Biochemist: An arginine stands out from a helix at this site, near loops rich in glycine and histidine. The target is the NADH-FMN oxidoreductase RutF, of the flavin reductase family, from Bauldia, and the design is a 70-residue minibinder.

Target sequence: MGVMSTALAAVDLDDMPHDFRLAMRNLAAGVSIVTTGEGRGRAGLTATSVNSLSIDPPCLLVCIGRASGTLAALQKNRSFGVSVLDAGQQAIAERFAGNGGQHGAARFNGFDWTTGVTGAPLAEGALSAFDCTLETLVEWHSHAIVVGRVRSVHTNEGAAPLTYWRGGYGSFDPQAG

Starting binder: SVLDKEDIEIFLDVLKEIVPEEVYDYVRRAIKAKKNPTADELIEYAAADFNVDFSEEDIKRIKELIEEHR

Modelled complex:
């Protein structure tokens, strides 16, 4: 068949989302939570898509599904926190991923939080916590690229990063140097 | 407990109620491309990859409607 792209387009393109997801599971990632709001209006989710974007001014990005109530809250509040989780914080990651069906402010129960200068909740004990204002948001198909201007940073030594690979949580201990 | 075509349509009907209209087609296409899924796998996939917020009530409703279909 001399029309390889036509055969792929006509017959099997519906398989691409499955194949893409499966391939992306090989990309080991650090686990963070994205949090926004105050009191009973708090919302948050678990994310593996946090990246540094700019050093000066300090900016980060995260990709969030547009079906998310957290994204809607983040847009309204125009402030959010990013907490890079320690290996001992898997319970937070699972809660904020939706395990157990908890939603909204209920996700925050049982864990300890501080409030950033932007008003955003930040997880106590996180390896790093970034307190951000929303700088821009770009909708892109099923997701949005959320760009945050970092207004304050908190760090902890911690033990090891919480990681995610092939659908499972783990940790990483770097080689002694 | 692999879902058949009718089960998947039931899942999608509930999903349509909780996902904003402008993103529903993205999630629907991804769900329909999933091979031999269970209900739990579809729930996990939509939550993990699209950040769909399922409540305990949503999860219970999905499973009850699929069982009633059978």
């Amino acid at each position: 068949m001399g029309v390889m792209s036509t055969a792929l387009a006509a017959v099997d393109l519906d398989d691409m989302p499955h194949d893409f997801r499966l391939a992306m599971r090989n990309l080991a990632a650090g686990v963070s939570i994205v949090t926004t709001g105050e009191g009973r209006g708090r919302a948050g989710l678990t994310a593996t898509s946090v990246n540094s974007l700019s050093i000066d001014p300090p900016c980060l990005l995260v990709c969030i599904g547009r079906a998310s109530g957290t994204l809607a809250a983040l847009q309204k509040n125009r402030s959010f926190g990013v907490s890079v989780l320690d290996a001992g914080q898997q319970a937070i990651a699972e809660r904020f991923a939706g395990n157990g069906g908890q939603h909204g402010a209920a996700r925050f129960n049982g864990f300890d939080w501080t409030t950033g200068v932007t008003g955003a909740p930040l997880a106590e004990g996180a390896l790093s916590a970034f307190d951000c204002t929303l700088e821009t948001l770009v909708e892109w198909h099923s997701h949005a690229i959320v760009v945050g201007r970092v207004r304050s940073v908190h760090t902890n030594e911690g033990a090891a990063p919480l990681t995610y690979w092939r659908g499972g949580y783990g940790s990483f201990d770097p080689q002694a140097g | 407990s692999v879902l058949d075509k009718e089960d998947i349509e039931i899942f999608l009907d509930v999903l349509k109620e909780i996902v904003p209209e402008e993103v529903y087609d993205y999630v629907r296409r991804a769900i329909k491309a999933k091979k031999n899924p269970t209900a739990d796998e579809l729930i996990e996939y939509a939550a993990a990859d699209f950040n769909v917020d399922f409540s305990e009530e949503d999860i219970k409703r999905i499973k009850e409607l699929i069982e009633e279909h059978r």

Structural biologist: Every structure and outcome here is a computed prediction, with no binding measurements behind it. Each candidate is built from the best design so far, the template, and compared with it.

Biochemist: Binder Ala33, in helix 2, grazes target Asp14, Asp15 and His18. Does A33H strengthen predicted binding?

Structural biologist: No, predicted binding weakens. The candidate has no reliable placement on the target, perhaps because histidine is too bulky there.

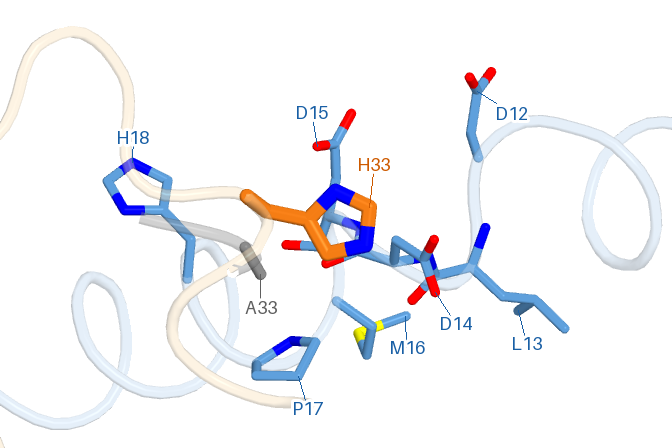
A33H overlaid on the template's pose near target Asp14, Asp15, Pro17 and His18, with the old side chain gray, the new orange and target residues blue. The close-ups each come from a single predicted structure, whose polar contacts are dashed; a bond that most other predictions lack is treated as absent in the text.

Biochemist: Binder Tyr26, in helix 2, rests against target His141 and Ser142. True or false: Y26D is predicted to bind less tightly.

Structural biologist: True, far less tightly, with no convincing docked arrangement. A short carboxylate probably cannot replace the ring's broad packing surface.

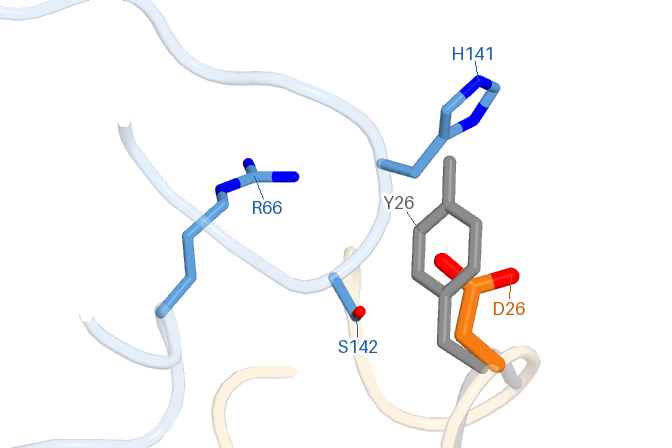
Y26D on the template's pose, with target Arg66, His141 and Ser142.

Biochemist: In the binder's loops, Lys34 lies near the target's similarly charged Arg21, while Asp53 hydrogen-bonds to the target's Gly69 backbone and pairs with its Arg107. Tell me what K34D with D53L does to affinity.

Structural biologist: It lowers predicted affinity sharply and leaves the pose uncertain. Leucine cannot make Asp53's polar contacts, but either swap could be responsible.

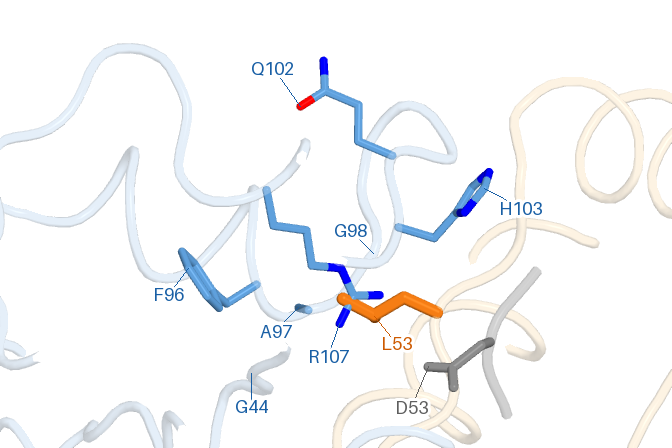
D53L on the template's pose, with target Gln102, His103 and Arg107.

Biochemist: Binder Phe50, in helix 3, leans on target Ser142. Does F50Q reduce the binder's hold?

Structural biologist: Yes, the modelled hold is greatly reduced, and no dependable complex emerges. Flexible, polar glutamine likely fits this loop less well than a flat ring.

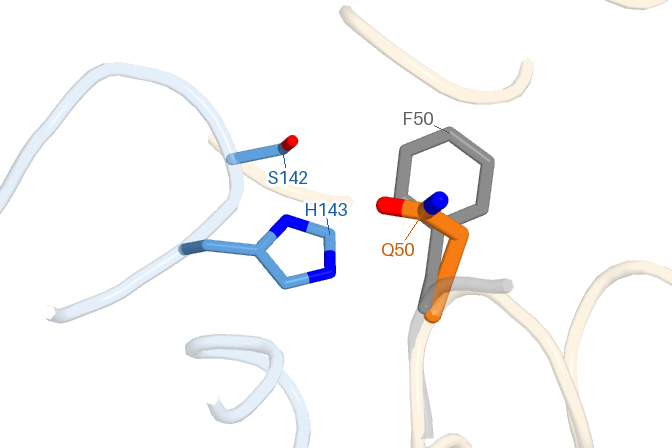
F50Q on the template's pose, with target Gly65, Ala67, Ser142 and His143.

Biochemist: Y26Q replaces the binder ring lying against target His141 and Ser142. Explain whether it gains or loses affinity.

Structural biologist: It loses much predicted affinity, and its position is unresolved. Neutral glutamine and charged aspartate both fare badly, suggesting that the missing ring matters more than charge.

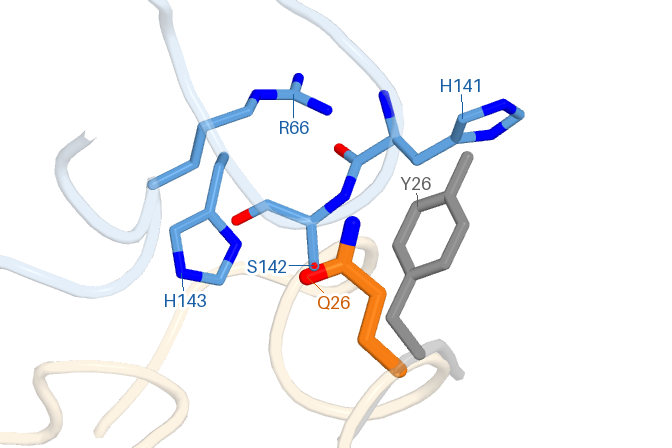
Y26Q on the template's pose, with target Arg66, His141, Ser142 and His143.

Biochemist: Binder Asp49, in helix 3, lies against target Arg21 in a salt bridge and has a backbone hydrogen bond to target His143. Following D49Q, how does binding compare?

Structural biologist: It is predicted to be far worse, so the starting design remains the template. There is no trustworthy pose to inspect, but losing a negative charge beside the arginine is a plausible cause.

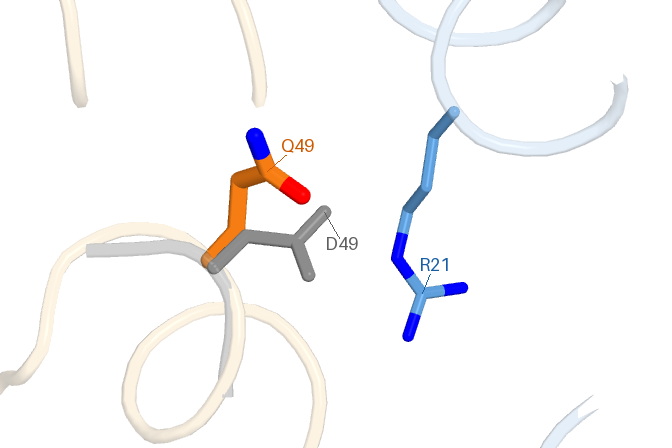
D49Q on the template's pose, with target Arg21.

Biochemist: K34E changes the binder's loop lysine near target Arg21. Does it bring stronger binding?

Structural biologist: Yes, much stronger in the prediction, and this becomes the template. Glu34 forms a salt bridge with target Arg21 and a hydrogen bond with target His18, so attraction apparently replaces repulsion. Elsewhere, binder Phe50 gains contact with target His143, while binder Asp49 loses its bridge to the arginine.

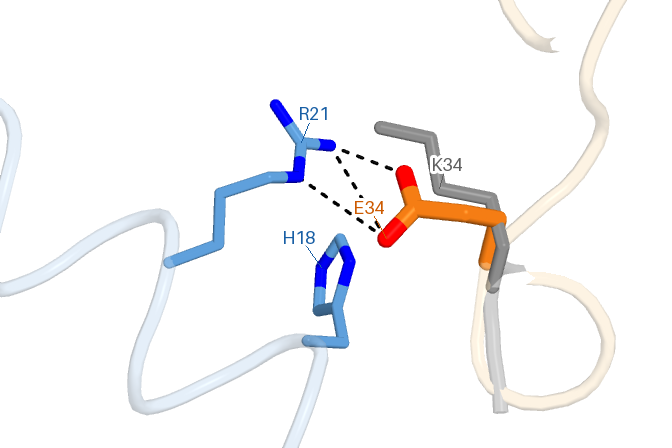
K34E with target His18 and Arg21.

Biochemist: E34D with F50S changes both that glutamate and the binder ring against target Ser142 and His143. True or false: this candidate binds less tightly than the template.

Structural biologist: True, computed binding falls steeply, without a well-defined complex. Shorter reach and lost ring packing could both contribute.

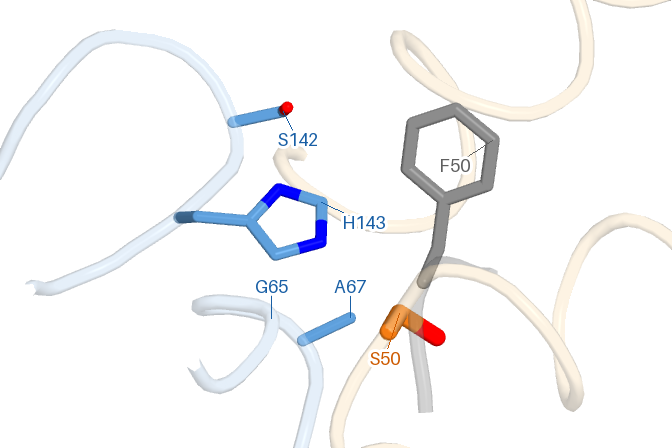
F50S on the template's pose, with target Gly65, Ala67, Ser142 and His143.

Biochemist: In binder helix 2, Ala30 skims target Pro17, and Ala33 now sits against it. What do A30V and A33N together do to affinity?

Structural biologist: They lower expected affinity greatly. Yet Val30 meets target Pro17 and Arg21, Asn33 hydrogen-bonds to the target's Asp14 backbone, and binder Lys32 gains a salt bridge with that aspartate. These added contacts don't explain the loss.

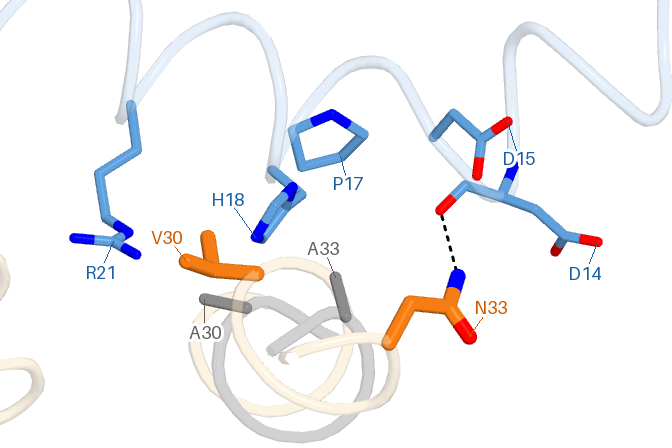
A30V and A33N with target Asp14, Pro17 and Arg21.

Biochemist: Take E34D alone, where the binder's glutamate engages target His18 and Arg21. Does it loosen the hold?

Structural biologist: Yes, the predicted hold is much weaker, and the docking is uncertain. The charge is unchanged, so glutamate's extra methylene probably lets the carboxylate reach its partners. Aspartate here might also account for the losses in both double swaps containing it.

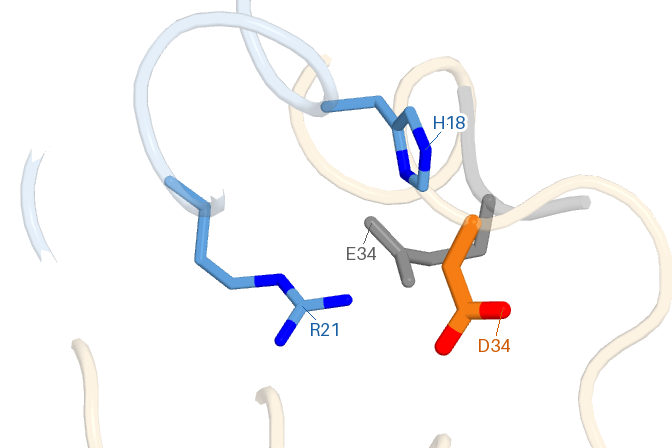
E34D on the template's pose, with target His18 and Arg21.

Biochemist: Binder Val27, in helix 2, has no consistent target contact. Does V27I gain or lose affinity?

Structural biologist: It gains predicted affinity and joins K34E in the template. Ile27 only brushes target Ala67. The extra carbon may fill a small gap or steady the helix, though so light a contact explains little.

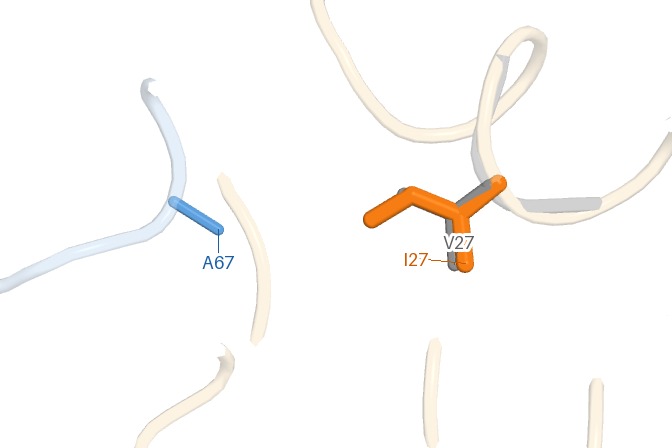
V27I with target Ala67.

Biochemist: Binder Glu56, in helix 4, lies against target Gly101. Following E56Q, how does the candidate compare?

Structural biologist: It is expected to bind comparably, so the template stays. Gln56 keeps that contact and hydrogen-bonds to the target's Gly100 backbone. The negative charge seems dispensable.

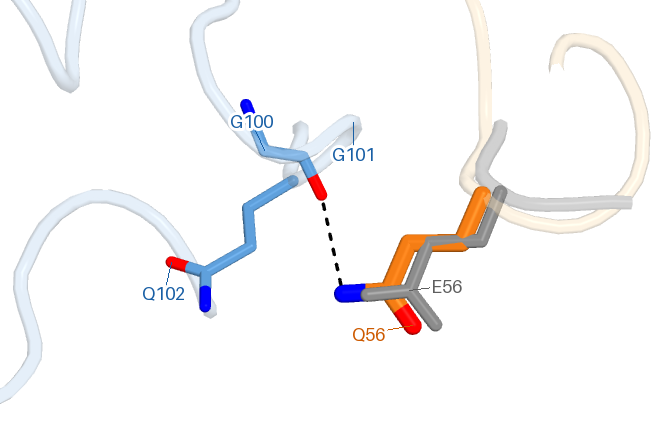
E56Q with target Gly100, Gly101 and Gln102.

Biochemist: In binder helix 3, Ala47 just reaches target Ala97, and Ala48 has no lasting contact. Does A47S with A48F strengthen binding?

Structural biologist: Yes, stronger binding is predicted, and both enter the template. Ser47 still only grazes Ala97, while Phe48 nestles against target Thr48, Ala97 and Tyr164. Burying the ring may help, but neither swap appears alone, so the gain belongs to the pair.

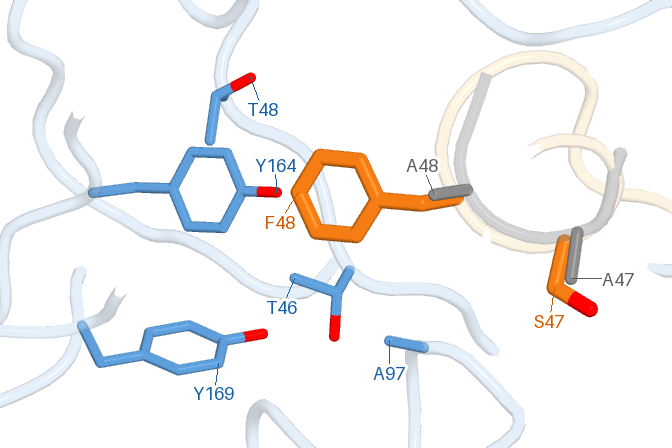
A47S and A48F with target Thr46, Thr48, Ala97, Tyr164 and Tyr169.

Biochemist: Binder Glu56 now shares a backbone-to-backbone hydrogen bond with target Gly101, besides resting on it. True or false: E56K binds less tightly.

Structural biologist: False; modelled binding is roughly equal, and the template keeps glutamate. Lys56 preserves that bond and touches target Gly100 and Gly101. Contact that doesn't depend on charge would explain why glutamate, glutamine and lysine all serve.

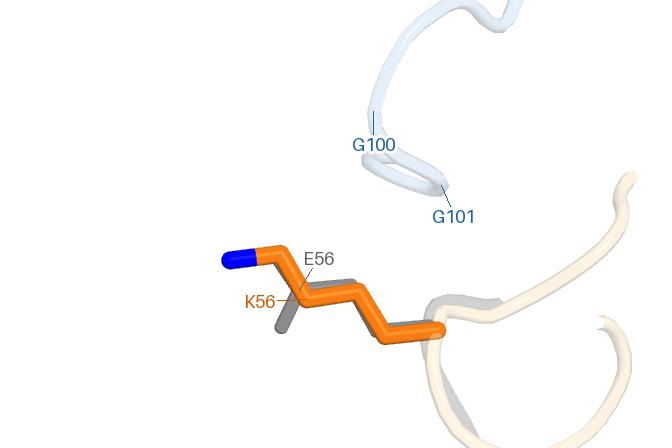
E56K with target Gly100 and Gly101.

Biochemist: Binder Asp25 in helix 2 and Ala46 in helix 3 both lack persistent target contacts. Tell me what D25P with A46G does to affinity.

Structural biologist: Predicted affinity stays about the same, and neither swap is kept. Neither new residue engages the target. Binder Ser47 gains a hydrogen bond to the target's Ala97 backbone, while binder Val23 loses contact with target Ala67. Proline and glycine often destabilize helices, but no net cost shows here.

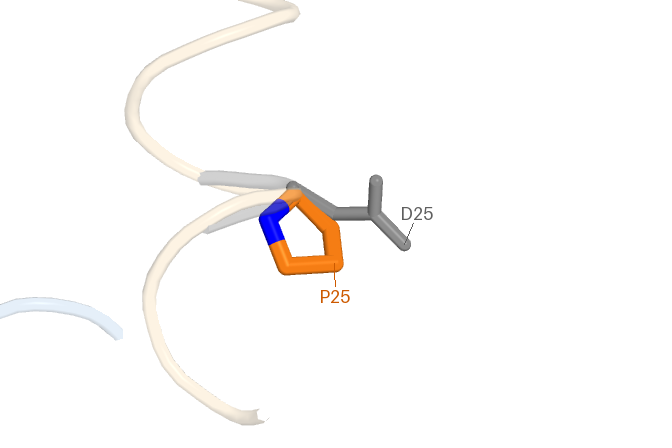
D25P, with no target residue close enough to be drawn.

Biochemist: Which design comes out best overall?

Structural biologist: The one carrying V27I, K34E, A47S and A48F, which has a confidently modelled interface and is predicted to bind far better than the start.

Its sequence: SVLDKEDIEIFLDVLKEIVPEEVYDYIRRAIKAEKNPTADELIEYASFDFNVDFSEEDIKRIKELIEEHR

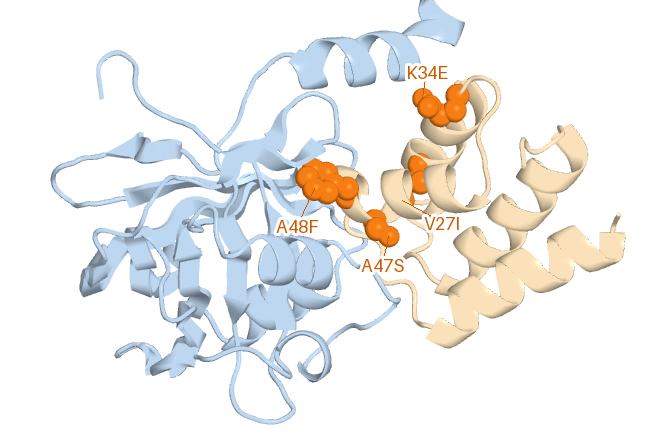
The whole final complex, with the target pale blue, the binder pale orange and side chains that differ from the start as orange spheres.

Biochemist: So what does this target want from a binder?

Structural biologist: The predictions favor negative charge around target Arg21, supplied by binder Glu34 and Asp49, which both form salt bridges with it in the best design. They also favor aromatic rings: binder Tyr26 and Phe50 along the target's His141 to His143 stretch, and binder Phe48, accompanied by Ser47, against target Thr48, Ala97 and Tyr164. Isoleucine is preferred to valine at binder position 27.

Binder Asn51 and Asp53 hydrogen-bond to the target's backbone, and Asp53 pairs with target Arg107, though no candidate isolates their worth. Binder position 56 tolerates either charge or none. The predictions argue against lysine or aspartate at binder position 34, glutamine at 49, nonaromatic polar replacements at 26 or 50, and enlarging the alanines near target Pro17, whether by A33H or by A30V with A33N.